Changing a minibinder against a bacterial DNA processing protein

The target is a bacterial DNA processing protein: MEDLRNWLALATVHGQDGLKFQRLSEHICLAELVKLPASTLKNIGFTERQAYLLTQEASPKVEKALHWLAQSDLHHIITYQDPRYPSLLKQTKQPPLLLFVKGDPTILSQQQLAMVGSRTPTPTGRKVAQSFASELSQQGYLITSGMARGIDSESHKGALQAGGLTIAVLGHGLEQVYPAANKALAEQIASQGALVSEYFPDVQPRAEWFPQRNRIVVGLSIGTIVVEAGLKSGTLISANLAAEYSRDVFAVPGSIFSPQSAGCHQLIQQGAKLVTSVADILEEWHFFTKSCLKDEVEAEKSQQSDLFGGQLLANVGDEVTAVDLIAQRAGMAIADATIALLQLELAGAVAAVPGGYIKVRSA

The starting minibinder is: MREFLKLGPNDEDAIRFFYRRMMKAYRIFMMKYALWFKSGNLDLDKLFEIIREYLRNMRDILDVMEEYIRRRREQ

Computed backbone of the complex, before any changes:
């Protein structure tokens, strides 16, 4: 509780994030940092405004957040150092210092795909979003989006209709629902997945925060699927962020005469993978693995386990595990672990995803 | 003088794996290059980071290919 108060106090400081905290923590622990007088905070790099926020304005905001936390068993606060904080999100340029969650916080680290696109999709775009989300959910992938109108909403609905898990990342505090028409959808997502926000619970929606939230949609996801987008769409910013993080970008093609396909065509011309089916997406990680599993019994008998990297597999978690951490746990040099992990991937035992590897789950 | 390896029953899947990993590395390089070019900043150090990442990924794939071939020759 006291540690969480310190995290929340630091989270009131504009411009603070997990990486900046990590650098500070090399020199001062959080408990000491939040007790520093404003003059000392400024000497270690806080601006006048940042020092004022931490020393003067934080306490009432912290108490409101703790009140929100206490209102429901569905409410959670996941700090940057919480074991439930997804390692994939830590690899982004500005990882949130903490996340507010309504629903199941344990799913944040599970394998998930972002589905994004137009707020005014064509009927075909809506059908693709629902169909891809449903099929990917049936294959065990969580669907992550921003709960905006259009492709976002249809993708969430597709996952829910398949009985799958879905995560909505919001550009406002979790006491709010926006757009108001999505109130029922938000409630269903909270019960069958999670609503996630970087913003304190009472924060109202503002136009400038919706683009900021998209870094989290992408940052949680091993890949980003763009279903429909115009050339000037904010959706393309999300795809570009995914590329900056060295993560797959998939784009659905359409007619050259459809303005709603023009953004996807541009992404494809820039290197995004053209996809016309879920199989085109899954072959990057999952489709190859099913073929390998067919021969699993015979491979064990042959005892050609050198390709599998035997003991290394035990150090890959059910969630994305960084190569550095896998190597540390296995007592191996990073270069050796990288080669062994590629061999395990060839053998179908792990999948390469942005930021590391995960164990191949049974179907 | 080495004899040429003939395709065994699992080699097609291995070739497809290597091909997909190379294509993935290339697609990521293409997108990062496109973003770098459009930035207008044209920071050469950033471009070399992008190229170095691509080449490192290709080297890792090649190392696994060589190990795969080495083990096939031992069978």
């Amino acid at each position: 509780m006291e540690d969480l108060r310190n995290w929340l106090a630091l989270a009131t400081v504009h411009g603070q994030d997990g990486l900046k905290f990590q650098r500070l923590s090399e020199h001062i622990c959080l408990a000491e940092l939040v007790k520093l007088p404003a003059s000392t905070l400024k000497n270690i790099g806080f601006t006048e405004r940042q020092a004022y926020l931490l020393t003067q304005e934080a306490s009432p905001k912290v108490e409101k957040a703790l009140h929100w936390l206490a209102q429901s068993d569905l409410h959670h606060i996941i700090t940057y150092q919480d074991p439930r904080y997804p390692s994939l999100l830590k690899q982004t340029k500005q990882p949130p210092l903490l996340l507010f969650v309504k629903g199941d916080p344990t799913i944040l680290s599970q394998q998930q795909l972002a589905m994004v696109g137009s707020r005014t999709p064509t009927p075909t775009g809506r059908k693709v979003a629902q169909s891809f989300a449903s099929e990917l959910s049936q294959q065990g992938y969580l669907i992550t989006s921003g709960m905006a109108r259009g492709i976002d909403s249809e993708s969430h609905k597709g996952a829910l209709q398949a009985g799958g898990l879905t995560i909505a990342v919001l550009g406002h505090g979790l006491e709010q629902v926006y757009p108001a028409a999505n109130k029922a959808l938000a409630e269903q997502i909270a019960s069958q997945g999670a609503l996630v926000s970087e913003y304190f619970p009472d924060v109202q929606p503002r136009a400038e925060w919706f683009p900021q939230r998209n870094r989290i949609v992408v940052g949680l996801s091993i890949g980003t699927i763009v279903v429909e987008a115009g050339l000037k769409s904010g959706t393309l910013i999300s795809a570009n962020l995914a590329a900056e993080y060295s993560r797959d970008v998939f784009a659905v093609p359409g007619s050259i005469f459809s303005p709603q396909s023009a953004g996807c065509h541009q992404l494809i011309q820039q290197g995004a993978k053209l996809v016309t089916s879920v199989a085109d997406i899954l072959e990057e990680w999952h489709f190859f693995t099913k073929s390998c599993l067919k021969d699993e019994v015979e491979a064990e008998k042959s005892q050609q386990s050198d390709l599998f990297g035997g003991q290394l597999l035990a150090n890959v978690g059910d969630e994305v595990t960084a190569v550095d951490l896998i190597a540390q746990r296995a007592g191996m040099a990073i270069a050796d672990a990288t080669i062994a992990l590629l061999q395990l991937e060839l053998a179908g035992a792990v999948a390469a995803v942005p930021g590391g590897y995960i164990k191949v789950r049974s179907a | 003088m080495r004899e040429f390896l003939k395709l065994g029953p699992n080699d097609e899947d291995a070739i497809r794996f290597f091909y997909r990993r190379m294509m993935k590395a290339y697609r990521i390089f293409m997108m990062k290059y496109a973003l770098w070019f459009k930035s207008g900043n044209l920071d050469l150090d950033k471009l070399f980071e992008i190229i170095r990442e691509y080449l490192r990924n290709m080297r890792d794939i090649l190392d696994v290919m060589e190990e795969y071939i080495r083990r096939r020759r031992e069978q």

All structures and outcomes here are computed predictions, not experimental measurements.

Would I regret ordering R27Y/K32I/D60E? Probably; predicted binding is far worse than for the starting design, which remains the template, the best so far. Binder R27 forms salt bridges with target D248 and E284, K32 hydrogen-bonds to target S246, and D60 touches target L342. The variant cannot be placed reliably, perhaps because tyrosine and isoleucine cannot reproduce those polar bonds.

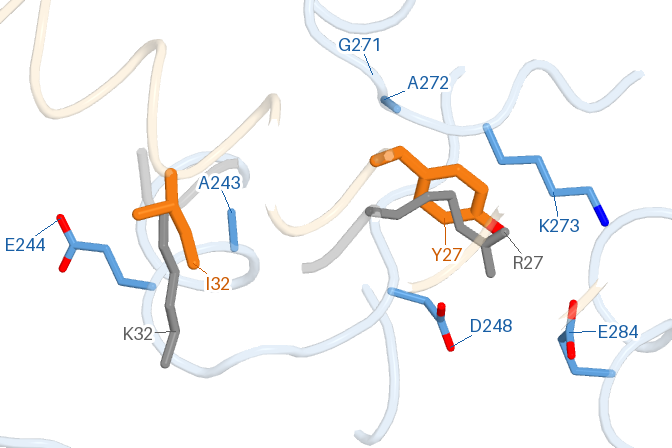
R27Y and K32I, with old side chains gray, new ones orange and target residues, including E244, D248 and E284, blue. Dashes in these pictures mark polar contacts in a single prediction; only those that persist from model to model count as bonds in the text.

Is predicted binding lower or higher after R21F/K24I/D60M? Much lower. Binder R21 and K24 give up salt bridges to target E345 and D248. Their replacements settle against target W285 and P354 as the binder moves, and M60 only grazes target V323. The new hydrophobic contacts apparently do not repay the lost charge pairs.

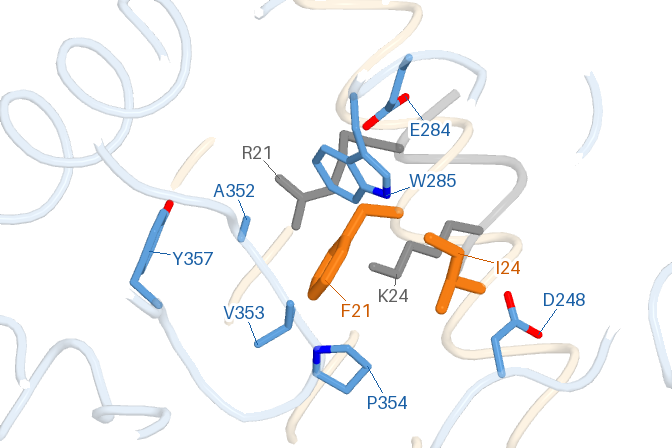
R21F and K24I with target D248, W285, V353 and P354.

What does F18Y/E53M do to predicted binding strength? It decreases. Binder position 18 just brushes target L346 with either ring. Methionine, however, cannot keep the hydrogen bond from binder E53 to target S246, which makes that change the likelier cause.

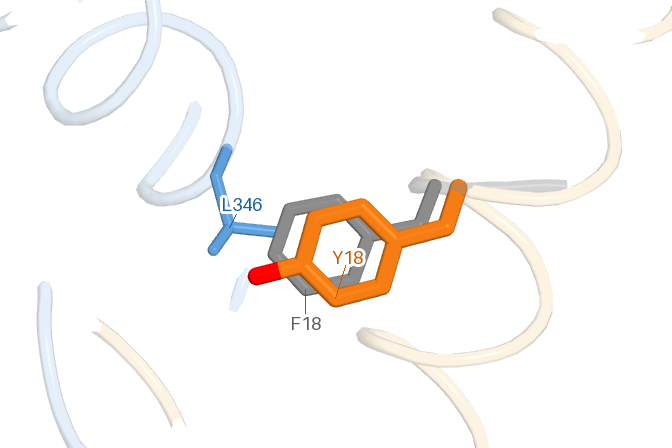
F18Y with target L346.

Is F18Q/R21E beneficial, detrimental or neutral? Detrimental, by prediction. Binder Q18 loses the light touch on target L346, and E21 puts a negative charge where arginine paired with target E345. The binder shifts, and its F17 leaves both target residues. Charge repulsion may contribute.

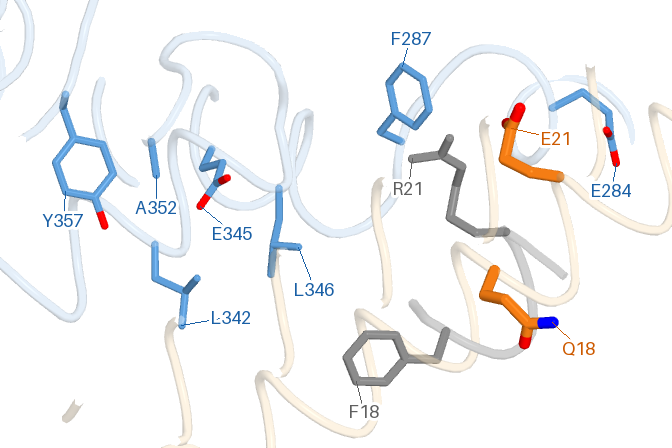
R21E and F18Q with target E284, E345 and L346.

Should I expect R16E/K24R to leave binding intact or change it? Expect a change for the better, so this becomes the template. Binder R24 keeps lysine's salt bridge to target D248 and adds a hydrogen bond to the backbone of target A352, plausibly because arginine reaches farther and has more hydrogen-bond donors. Binder position 16 has no lasting contact before or after, but this step cannot separate the two changes.

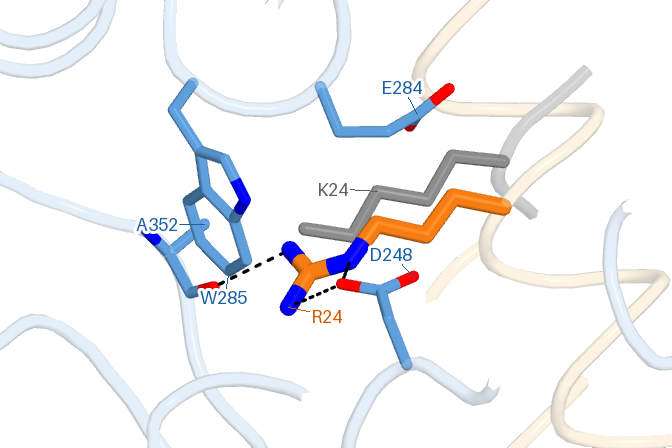
K24R with target D248, E284, W285 and A352.

Would M31N/K32T be a regrettable order? Probably; predicted binding falls sharply, and no dependable complex emerges. In the template, binder M31 nestles among target A243, V249, G271 and A272, while K32 lies along target A243, E244 and S246. The shorter, polar replacements probably cannot fill the first site or span the second.

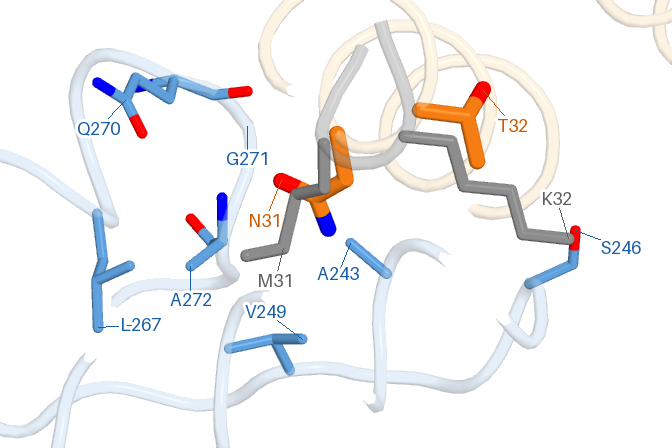
M31N and K32T with target A243, S246, V249, G271 and A272.

Does R20V/R27I lower or raise predicted binding? It lowers it greatly. The template's R20 and R27 form salt bridges with target E283 and E284, respectively. The variant has no trustworthy placement, suggesting that these pairs matter more than any relief from removing positive charge near target K273.

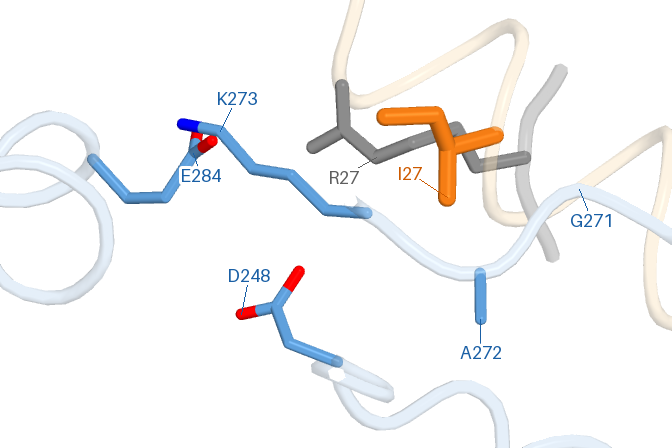
R27I with target D248, K273 and E284.

How does D13T/E16S/R24A affect modelled binding strength? It drops steeply. Binder T13 gains contact with target F287 and F288, and S16 skims F287. Alanine at binder position 24, though, loses the salt bridge to target D248 and the hydrogen bond to target A352, which probably outweighs those gains.

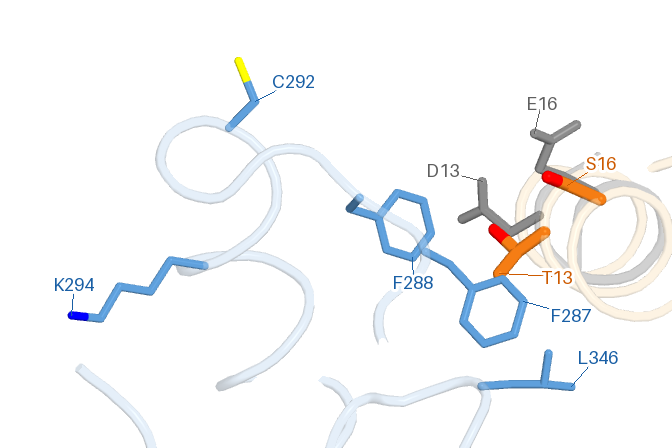
D13T and E16S with target F287, F288 and C292.

Which describes N10S/M30K/F37E: beneficial, detrimental or neutral? Beneficial in the prediction, and all three changes enter the template. Binder K30 keeps methionine's contacts with target Q270 and G271, and its amino group can now hydrogen-bond to the backbone of target Q269. Binder positions 10 and 37 stay clear of the target, yet may contribute indirectly. The binder also resettles: F4 meets target F287, R24 bonds to the target S246 backbone, and R27 regains its salt bridge to target D248, while F17 loses its contact and R21 its salt bridge with target E345.

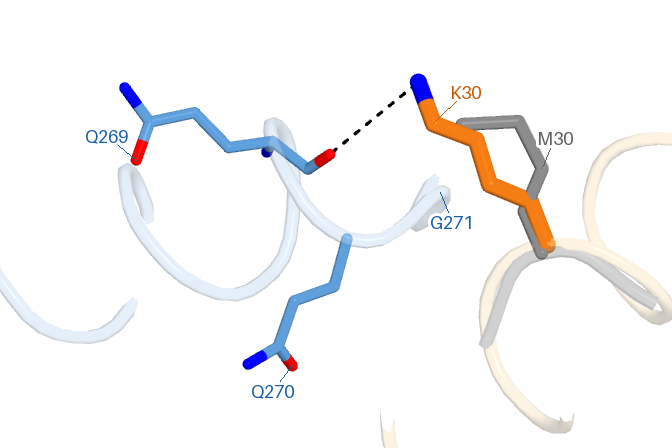
M30K with target Q269, Q270 and G271.

Should R20M/R27E preserve binding or alter it? It is predicted to make it much worse, with no reliable bound arrangement. Methionine cannot replace binder R20's salt bridge to target E283. Glutamate at binder position 27 might suit target K273, but would face the acidic D248 and E284 that arginine engages.

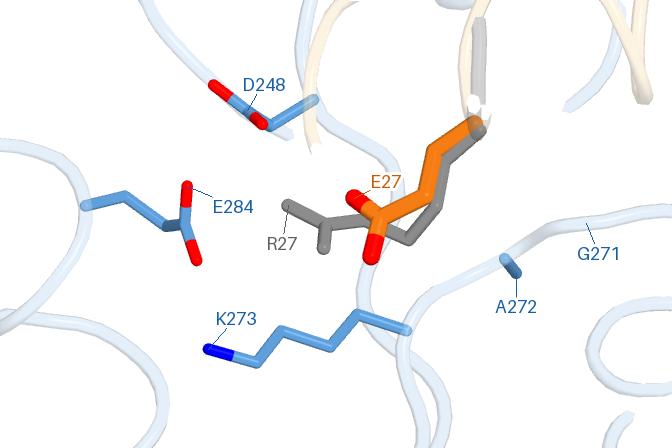
R27E, laid onto the earlier design's pose, with target D248, K273 and E284.

Is K6H/E16R an order I would regret? Probably; predicted binding gets worse. Binder position 6 makes no lasting contact either way. E16 now rests against target F287 in the template, and arginine loses that contact. The binder moves, also giving up the links from F4 to target F287, R24 to target S246 and R27 to target D248.

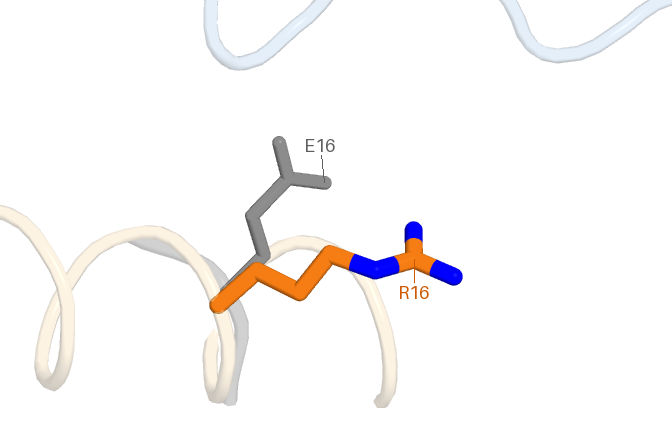
E16R, with the old binder laid onto the new pose and no target residue close enough to draw.

After E16R/I28M, is modelled binding lower or higher? Lower. Binder M28 extends isoleucine's contact with target S246 to A243 and R247, but R16 leaves target F287 and only grazes T289. The binder shifts again, and its F4 and R24 lose contacts. This step and the previous one share E16R, which makes it a suspect, though it is never tested alone.

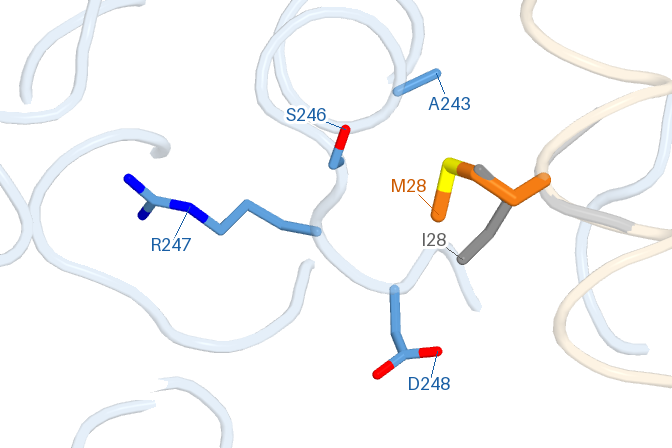
I28M, with the old binder laid onto the new pose, beside target A243, S246, R247 and D248.

What is the predicted impact of R20K/R24H on binding strength? A large decrease. Binder K20 still pairs with target E283. H24 hydrogen-bonds to target D248 but loses arginine's salt bridge there and its bond to the target S246 backbone, and binder R27 also lets go of D248. The weakened network around that aspartate is a plausible cause.

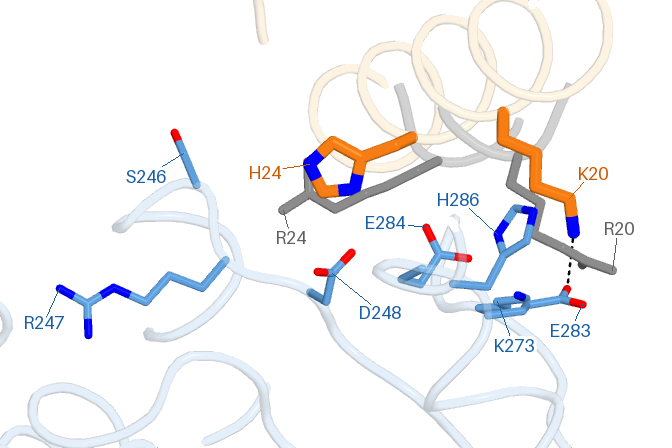
R20K and R24H with target S246, D248 and E283.

Would you call L7Y/R21A beneficial, detrimental or neutral? Detrimental, as computed. Binder position 7 touches target S291 as either leucine or tyrosine. R21, which lies against target F288 in this template, loses that contact as alanine, so its length may matter even without a salt bridge.

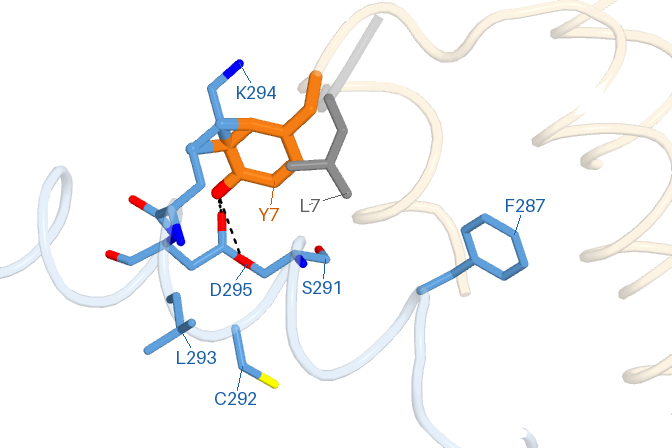
L7Y with target F287, S291 and C292.

Should I expect binding to stay the same after L7D/G8A/R24Q? No, expect it to worsen. Binder D7 loses target S291, position 8 stays out of contact, and F4 leaves target F287 as the binder moves. Binder Q24 hydrogen-bonds to target D248 but lacks arginine's charge and its bond to target S246. Losses in either region could be responsible.

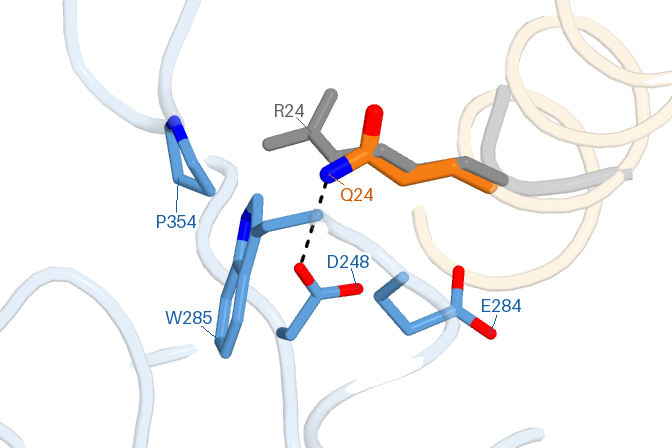
R24Q, with the old binder laid onto the new pose, beside target D248, E284 and W285.

Would I regret ordering E3F/R20K/I28P? Probably; predicted binding is far worse. Binder position 3 loses a faint contact with target C292, K20 no longer forms a salt bridge with target E283, and P28 leaves target S246. Proline may also distort the binder's second helix. The binder slips back toward target E345 and L346, and its R24 loses contacts.

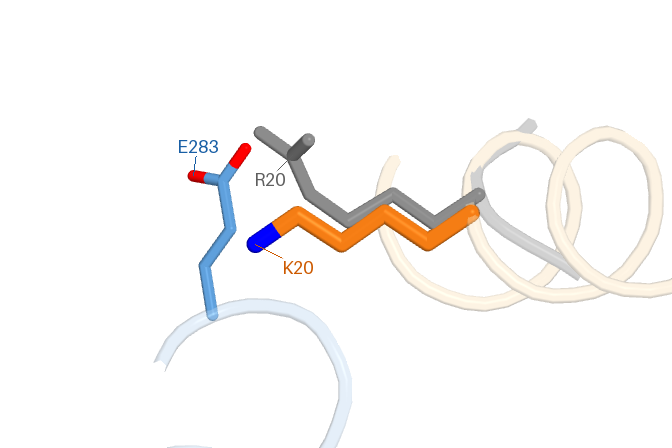
R20K, with the old binder laid onto the new pose, beside target E283.

Is predicted binding lower or higher with R20W/I28F? Lower. Binder W20 touches target E283 but cannot form a salt bridge. F28 spreads from target S246 onto R247 and D248, while binder R24 loses its bond to S246 and R27 its salt bridge to D248. The larger ring may crowd these arginines.

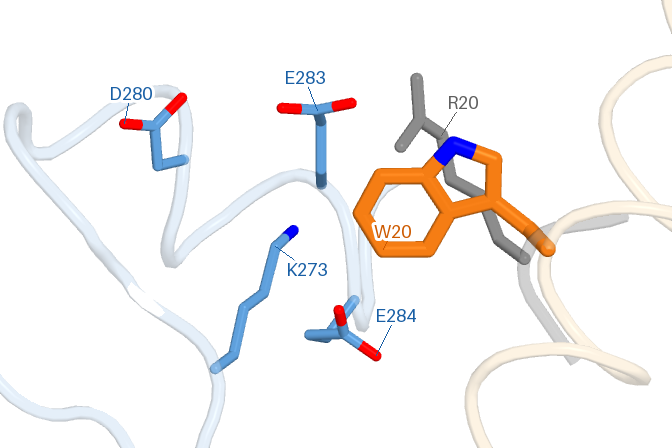
R20W with target K273, D280, E283 and E284.

The best design carries R16E/K24R and N10S/M30K/F37E. Its modelled interface is confident, and it is predicted to bind far better than the start.

Its sequence is: MREFLKLGPSDEDAIEFFYRRMMRAYRIFKMKYALWEKSGNLDLDKLFEIIREYLRNMRDILDVMEEYIRRRREQ

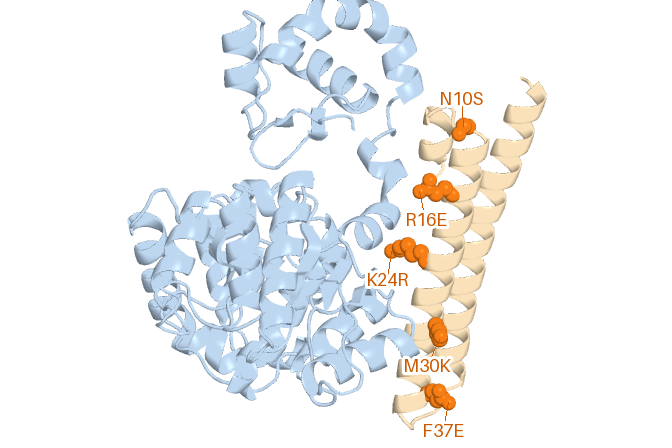
The final complex, with the target pale blue, the binder pale orange and side chains that differ from the start as orange spheres.

The predictions favor a binder whose second helix presents arginines to the target's acidic residues: R20 to E283, R24 to D248, and R27 to D248 and E284. Binder R24 also bonds to the target backbone. Further along, they favor lysine at binder position 30 to reach the target Q269 backbone, and hydrophobic M31 among target A243, V249, G271 and A272. Binder K32 and E53 supply hydrogen bonds to target S246, with the modestly sized I28 alongside. Binder F4, E16, F17 and the long R21 cover target F287 and F288, while L7 meets target S291.

The predictions disfavor neutral replacements for the three arginines, acidic residues at binder positions 21 or 27, and shorter side chains at 31 and 32. Arginine at 16, proline or larger side chains at 28, and even lysine at 20 appear only in steps that fare worse. Every step combines changes, so these preferences are inferences, but together they suggest that extra hydrophobic contact does not make up for lost salt bridges and hydrogen bonds on this target.